Client: A phenylalanine on an early helix of my target, a Sel1 repeat family protein from Eubacteriales, sits in the middle of the binding site.

The target sequence: MEITLDSRFVQYLELRNRALKKREPTALYQLAQVYSHMNGKEAKRKAYELYKISAAFGYAEAQFMMGVCCENGTGIRRSEQMAIMWYLRAEISAASDIADHSEFVEKTEQERLRLYREDPYFAAEMDDAAYAQLDLQEDAAIDEIAFAAEAGDPAAQDCLGHSYALGCNGLEEDHKAAEYWHRKSAQQGWLAGMHHLAQFYKRAERYREAAEWYRKFAELRIKQRKTELGW

The starting 77-residue minibinder: MSSSRRKLTPEELETLRAFFDRYKRNGRSASREEAERFLSFLQRNGLSFSDILDYAMSEGDEDALEFIEDAYEVLNS

Co-folded model of the target and the binder:
């Protein structure tokens, strides 16, 4: 008895093997997309679980889909706050990659900012203000920045870390010094310092440390916004 | 380029549902005899595993999906 060769079905089985047995992040994402287009609540739940595994490996496209699932309540209870956290993680994961991710980062940022505009108690401007603080200290003399950093100013500590990371403001690039000063800033709860420390770890391929600091960054930012709005 | 999926007739759907129902009743396991009967059904009707895959995906029928995966594995064991 001869089985008819069917490349679509065989390709599906190969995808399933790569996702479920080999746990490849791209295959997990692609299999999740197959389930996400099926009708039915259970198929959507399976899609969510597959996206979650792929996202845990740092796959930015899966992290984006976790945001979508949380926003729409697909496979999980709806939560705009969790959606924002997942979109931020996706943006951060993709933003240090090569330019072929630039369209993805722009799209993901637009989805996150849309959620802020649709929720009057979440300030999209809070995200922008956190990133805008990255530029506040570029004009200060490096001696003044270093003095303030030694005195414990978390904004100065972050700026000093940034200057060492890029080799600017009269400093030579020094990744050990960059990590030291960003960590000092981050440990004080300075939002930009947490973000920059996470970026440092991601660029160094220290993904677990990066993920932990990205989560701390997102959690604190949302917590601070809720406190400001009386949530 | 991609044509629309093959549409299953009411008779084909009735036969398929009988396969899925037996699969569920038999502890979600396809015997070799049942897998061979399914293959014969596909061949008689000019259907492929991809046609049933397309059906399962469009209907959200996870039982159908599980069955064709198991039947294919049994036929290739």
């Amino acid at each position: 008895m001869e089985i008819t060769l069917d490349s679509r079905f065989v390709q599906y089985l190969e995808l399933r093997n790569r996702a479920l047995k080999k746990r490849e992040p791209t295959a997990l994402y692609q299999l999740a997309q197959v389930y996400s287009h099926m009708n039915g609540k259970e198929a959507k739940r399976k899609a969510y679980e597959l996206y979650k595994i792929s996202a845990a490996f740092g796959y930015a496209e899966a992290q984006f889909m976790m945001g979508v699932c949380c926003e729409n309540g697909t496979g999980i209870r709806r939560s705009e706050q969790m959606a924002i956290m997942w979109y931020l993680r996706a943006e951060i994961s993709a933003a240090s990659d090569i330019a072929d991710h630039s369209e993805f980062v722009e799209k993901t940022e637009q989805e996150r900012l849309r959620l802020y505009r649709e929720d009057p108690y979440f300030a999209a401007e809070m995200d922008d203000a956190a990133y805008a603080q990255l530029d506040l200290q570029e004009d200060a003399a490096i001696d003044e920045i270093a003095f303030a950093a030694e005195a414990g100013d978390p904004a100065a500590q972050d700026c000093l870390g940034h200057s060492y990371a890029l080799g600017c403001n009269g400093l030579e690039e020094d990744h050990k010094a960059a990590e030291y000063w960003h960590r000092k800033s981050a440990q004080q709860g300075w939002l930009a310092g947490m973000h920059h420390l996470a970026q440092f770890y991601k660029r160094a391929e220290r993904y677990r440390e990066a993920a932990e600091w990205y989560r701390k960054f997102a959690e604190l930012r949302i917590k601070q916004r809720k406190t400001e709005l009386g949530w | 380029m991609s044509s629309s999926r093959r549409k299953l007739t009411p008779e084909e759907l009735e036969t398929l549902r009988a396969f899925f129902d037996r699969y569920k009743r038999n502890g979600r396991s396809a015997s070799r005899e049942e897998a061979e009967r399914f293959l014969s059904f596909l061949q008689r009707n000019g259907l492929s595993f991809s046609d049933i895959l397309d059906y399962a995906m469009s209907e959200g029928d996870e039982d159908a999906l599980e069955f064709i995966e198991d039947a294919y594995e049994v036929l290739n064991s």

Consultant: That is target F9, surrounded by binder F49, L53, I68 and Y72. Every structure and outcome here is a computed prediction, with no experimental check. Swaps are always in the binder, and each mutant is compared with the template, the best design so far.

Client: Binder E62 forms a salt bridge with target K46, bonds to the A43 backbone and lies against the like-charged E42. How does E62->D alter recognition?

Consultant: Predicted recognition is unchanged, so the template stays. The shorter acid loses the A43 bond but keeps both the favorable and the unfavorable charge pairing, which may explain the tie.

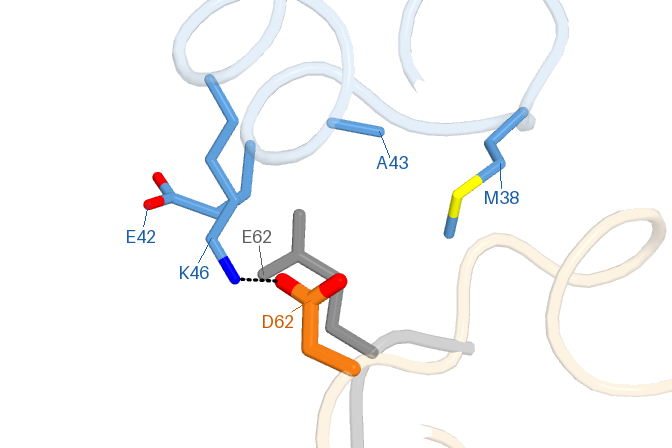
E62->D beside target E42, A43 and K46, with the old side chain gray, the new one orange and target residues blue. Here and below, any dashes link polar atoms that lie close in one sampled model; only those that persist from model to model count as bonds in the text.

Client: Q43 only grazes target E2. Should Q43->A strengthen or weaken binding?

Consultant: Neither; predicted binding stays about the same. Alanine has no lasting contact, and the glutamine probably contributes little.

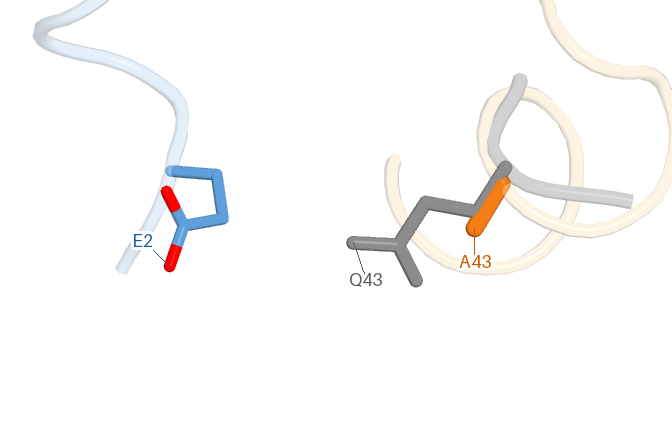
Q43->A near target E2.

Client: Loop residue G60 brushes target M38 and N39, while L65 rests on Y12, Y35 and M38. Does G60->S + L65->G disrupt association?

Consultant: Yes, severely: the prediction finds no reliable bound arrangement. Glycine removes a hydrophobic side chain and tends to loosen a helix, so I suspect position 65, but neither swap is isolated.

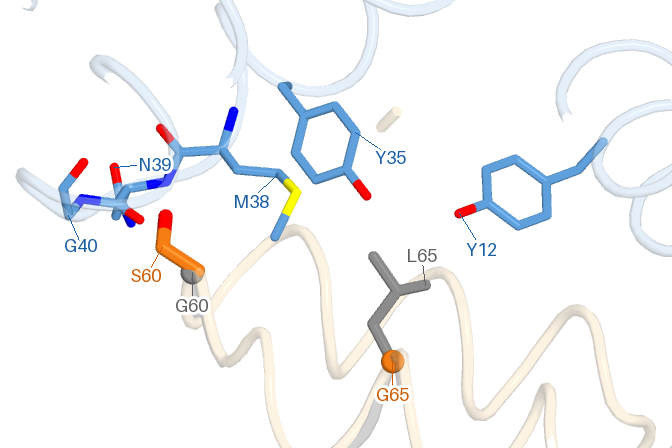
G60->S + L65->G overlaid on the template's pose, near target Y12, Y35, M38 and N39.

Client: L47, in a loop, has no regular contact with the target. What does L47->I do to affinity?

Consultant: Predicted affinity rises, and this becomes the template. Isoleucine makes no steady contact either, but the backbone at binder E59 and G60 now hydrogen-bonds to target N39, and E62 moves clear of E42. The branched side chain may shift how the helices sit.

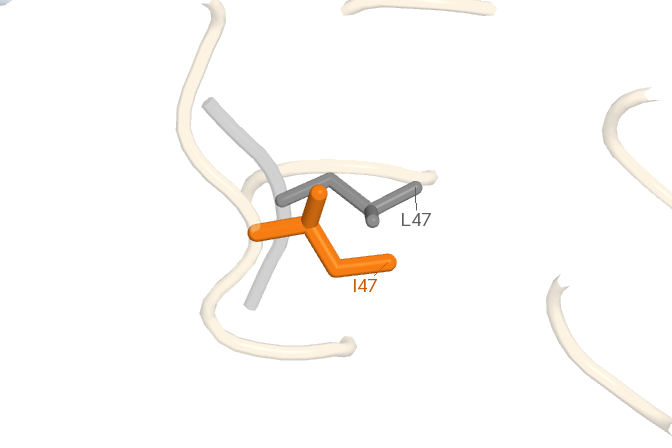
L47->I, with no target residue close enough to draw.

Client: E66 now pairs with target K46. How is recognition affected by E66->D?

Consultant: It worsens in the model. The aspartate pairs with target R16 instead, and binder E59 and G60 lose their bonds to N39, although S58 gains one. Glutamate's reach probably suits the template's pose better.

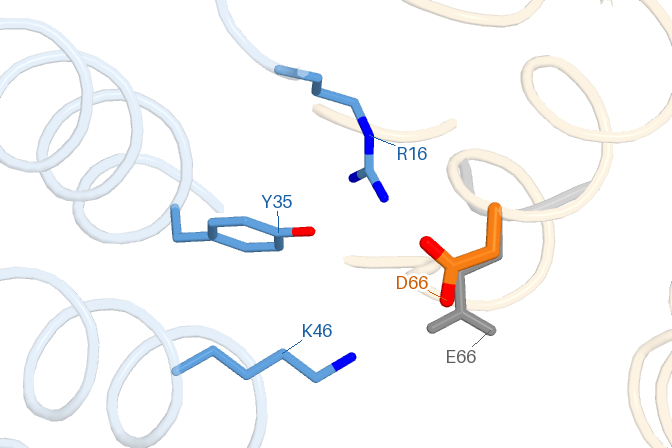
E66->D with target R16, Y35 and K46, the template overlaid on the mutant's pose.

Client: S50 hydrogen-bonds to target D6 and the F9 backbone and touches R8; M57 lies on Y12 and V34. Is binding stronger or weaker with S50->D + M57->L?

Consultant: Weaker, by prediction. D50 trades the D6 bond for a salt bridge with target R8, and L57 trades Y12 for M38. Some bonds to target N39 go, and binder E62 nears E42 again. Either swap could be responsible.

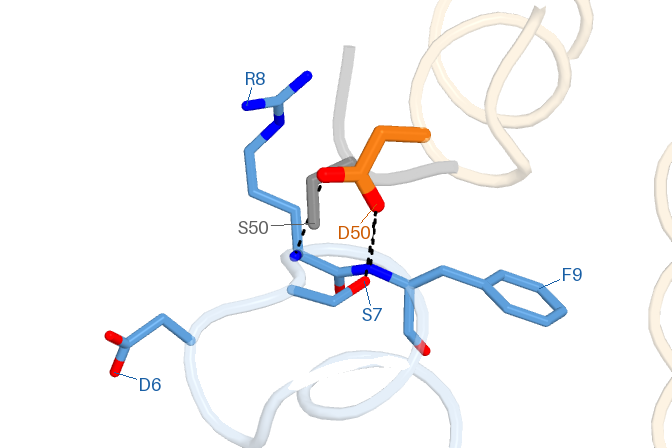
S50->D among target D6, S7, R8 and F9.

Client: Binder R5 sits near the like-charged target R8, and E36 touches target M1. Is association disrupted by R5->K + E36->D?

Consultant: Yes, the model has it suffering. Neither new residue keeps a contact, and the loop's bonds to target N39 disappear. Those losses may outweigh any relief from repulsion, though I cannot separate the swaps.

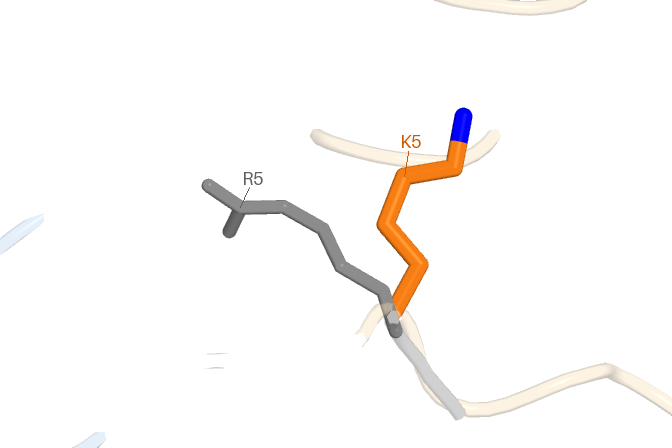
R5->K, the template overlaid on the mutant's pose, with no target residue close enough to draw.

Client: The template still has S50 tucked against target D6, R8 and F9. Describe the change in affinity with S50->Y.

Consultant: Predicted affinity falls sharply, and no convincing complex emerges. The ring is probably too bulky for a spot where a small side chain reaches the target's backbone.

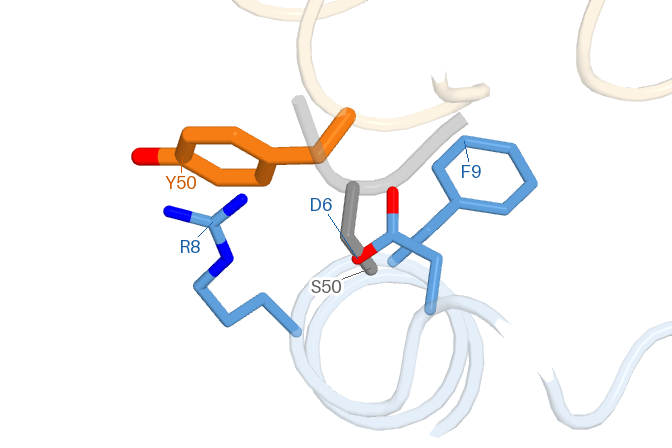
S50->Y beside target D6, R8 and F9.

Client: L53 covers target F9 and Y12; E62 touches M38 and A43 and pairs with K46. What happens to recognition with L53->D + E62->R?

Consultant: Predicted recognition is far worse, with no dependable docking. One swap pushes a short acid against aromatic rings, and the other puts a positive charge by target K46. Either could be costly.

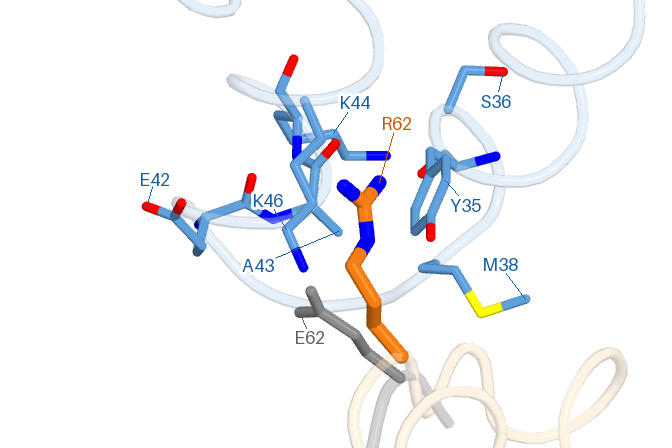
E62->R overlaid on the template's pose, near target M38, E42, A43 and K46.

Client: A56 makes only glancing contact with target M38. Would A56->D strengthen or weaken binding?

Consultant: It is predicted to weaken it greatly, leaving the binder without a trustworthy placement. A charge here may be buried beside the methionine or upset the binder's own packing. A light contact does not mean a position is free to vary.

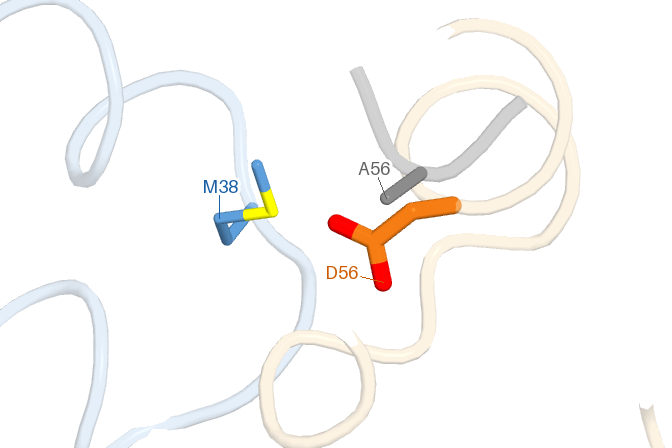
A56->D overlaid on the template's pose, near target M38.

Client: Back to binder R5, near target R8. Does R5->W disrupt association?

Consultant: Yes, predicted association is poorer. Tryptophan finds no partner, binder F49 loses target I3 and L5, and E59 loses its bond to N39. The contacts do not explain why these changes follow.

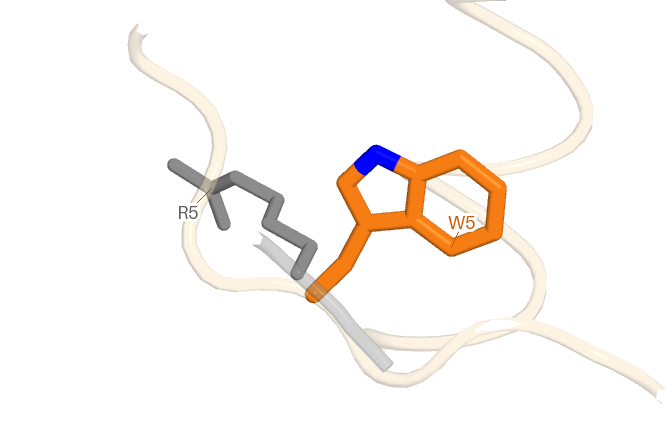
R5->W, the template overlaid on the mutant's pose, with no target residue close enough to draw.

Client: S50 bonds to target D6 and the F9 backbone, and E62 meets M38, A43 and K46. How does affinity respond to S50->D + E62->L?

Consultant: Predicted affinity rises, and both swaps enter the template. D50 hydrogen-bonds to target S7 and the backbone of R8 and F9, plausibly capping the start of that helix. L62 nestles against target M38, E42, A43 and K46, and M57 gains M38. Nonpolar packing may compensate for the lost salt bridge and N39 bonds, but the credit belongs to the pair.

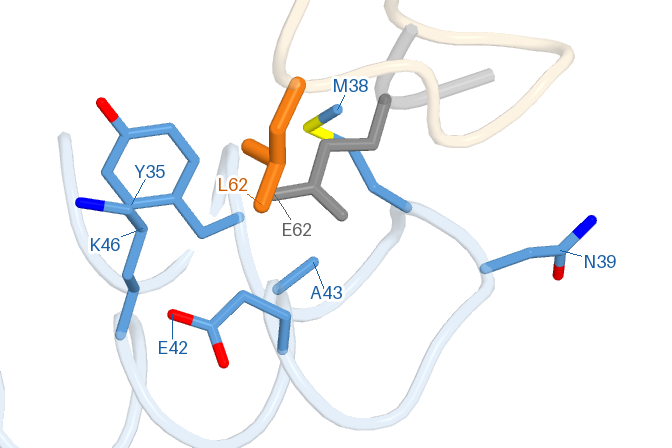
E62->L among target Y35, M38, E42, A43 and K46.

Client: I68 leans on target F9. How does I68->R alter recognition?

Consultant: Predicted recognition worsens. Arginine still reaches the ring, but binder L53 loses its contact with F9 and D50 its bond to that residue's backbone, while F49 shifts. A long, charged side chain seems to unsettle this hydrophobic cluster.

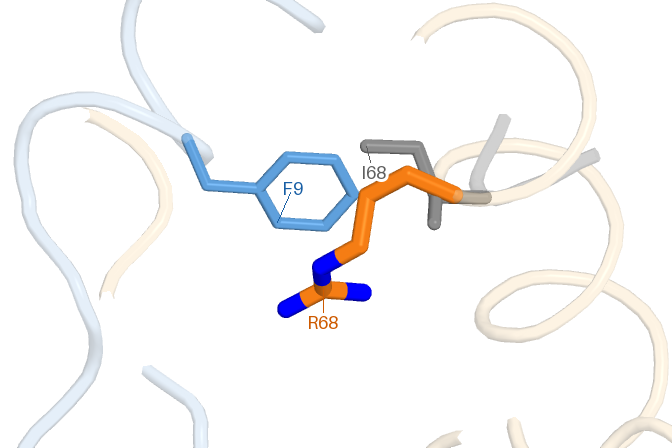
I68->R beside target F9.

Client: E59 skims target N39, and L62 contacts M38, E42, A43 and K46. Stronger or weaker binding with E59->I + L62->F?

Consultant: Neither is predicted, so the template stands. I59 makes no steady contact. F62 adds target Y35, but binder L65 and E69 lose Y12, so gain and loss may cancel.

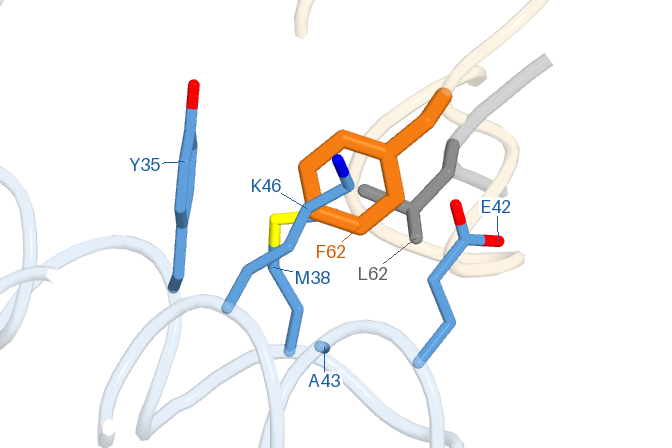
L62->F among target Y35, M38, E42, A43 and K46.

Client: F49 sits on target I3 and F9, and D54 forms a salt bridge with R8. Does F49->Y + D54->Y disrupt association?

Consultant: Yes, in the prediction. Y49 keeps target F9 but exchanges I3 for D6, and Y54 has no lasting contact. The missing salt bridge is a plausible cause, though the added hydroxyl at 49 may matter too.

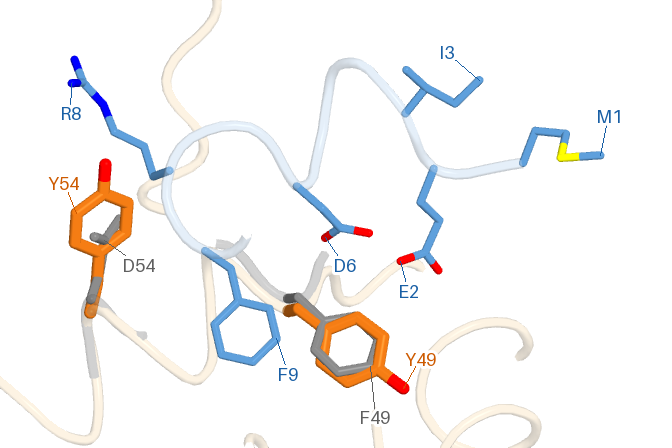
F49->Y + D54->Y near target I3, D6, R8 and F9.

Client: D50 bonds to target S7 and the backbone of R8 and F9. What is the effect of D50->N on affinity?

Consultant: Predicted affinity falls. Asparagine keeps the F9 bond and gains one to target D6, but loses those to S7 and R8. Since the two side chains are similar in size, the negative charge likely helps at the positive end of the target's helix.

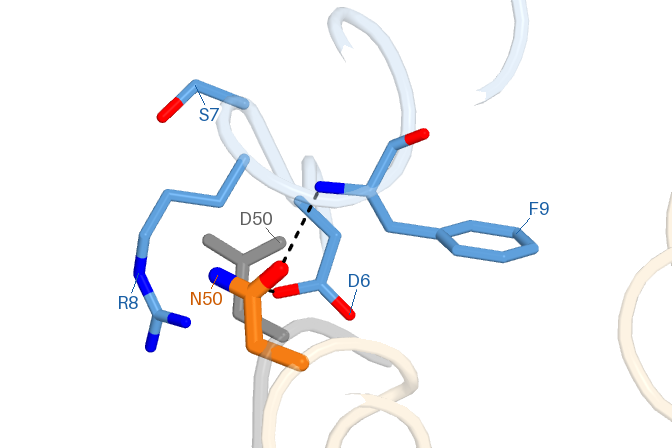
D50->N among target D6, S7, R8 and F9.

Client: G60 is only just in touch with target M38 and N39. How does recognition change with G60->R?

Consultant: It improves in the model, making this the template. Arginine lies along target H37, M38 and N39, and its backbone bonds to that of N39. Binder M57 and E59 gain backbone bonds to H37 and N39 respectively, and E66 pairs with K46. Anchoring this edge apparently outweighs L53 and M57 slipping off target Y12.

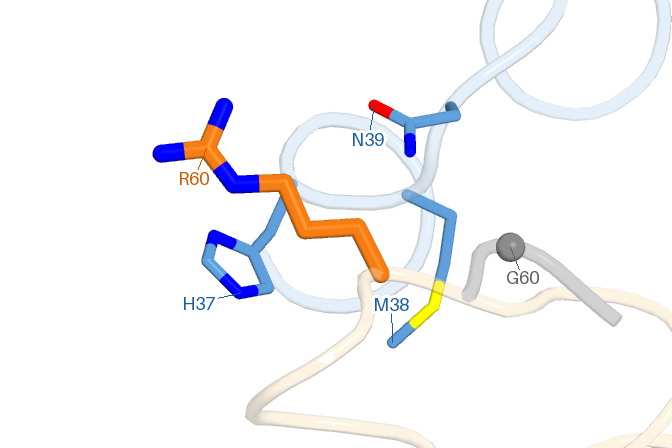
G60->R beside target H37, M38 and N39.

Client: L53 now rests on target R8 and F9. Is L53->K expected to strengthen or weaken binding?

Consultant: Neither; predicted binding holds level, and leucine stays. Lysine keeps both contacts and adds target Y12. Its long carbon stem can probably stand in for leucine, as a short aspartate could not be expected to do.

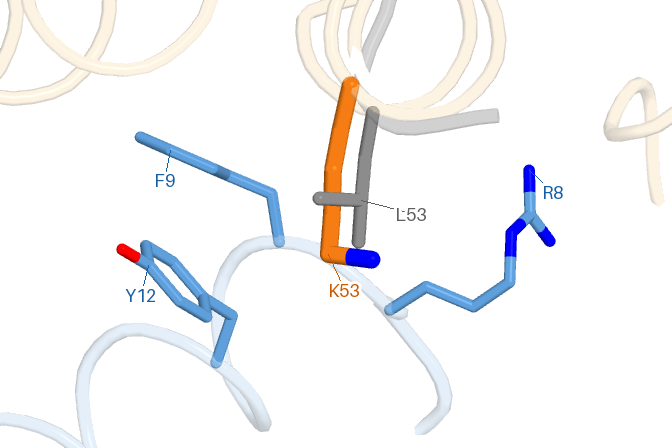
L53->K beside target R8, F9 and Y12.

Client: Which design comes out best?

Consultant: The one carrying L47->I + S50->D + G60->R + E62->L, predicted to bind far better than the start, with a confidently modelled interface.

Its sequence: MSSSRRKLTPEELETLRAFFDRYKRNGRSASREEAERFLSFLQRNGISFDDILDYAMSERDLDALEFIEDAYEVLNS

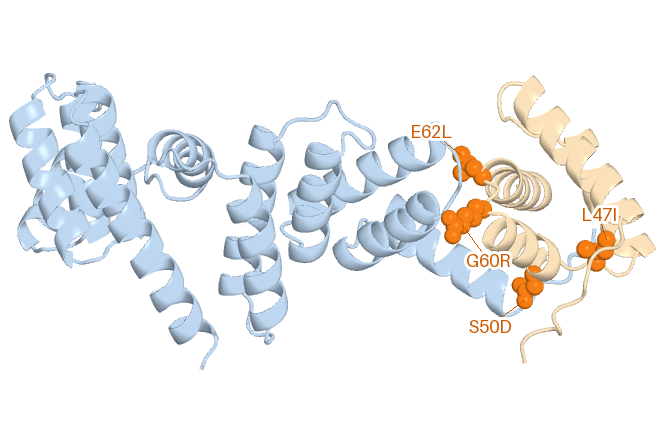
The final complex, with the target pale blue, the binder pale orange and side chains that differ from the start as orange spheres.

Client: What does this target want from a binder?

Consultant: The predictions favor a hydrophobic cradle for target F9, made of binder F49, I68, Y72 and a side chain with enough nonpolar length at 53. Beside it, they favor a small hydrogen-bond acceptor at 50, with aspartate ahead of asparagine. Around target M38, the best model uses M57, L62 and L65, with R60 along H37 to N39. Acids line the rim: binder D54 meets target R8, E66 meets K46, and E69 meets R16. Away from the interface, isoleucine is preferred to leucine at 47.

The predictions argue against bulk at 50, an acid at 56, arginine at 68, shortening E66 and replacing R5 with tryptophan. Glycine at 65, aspartate at 53, arginine at 62 and tyrosine at 54 are also suspect, though each appears only alongside another swap.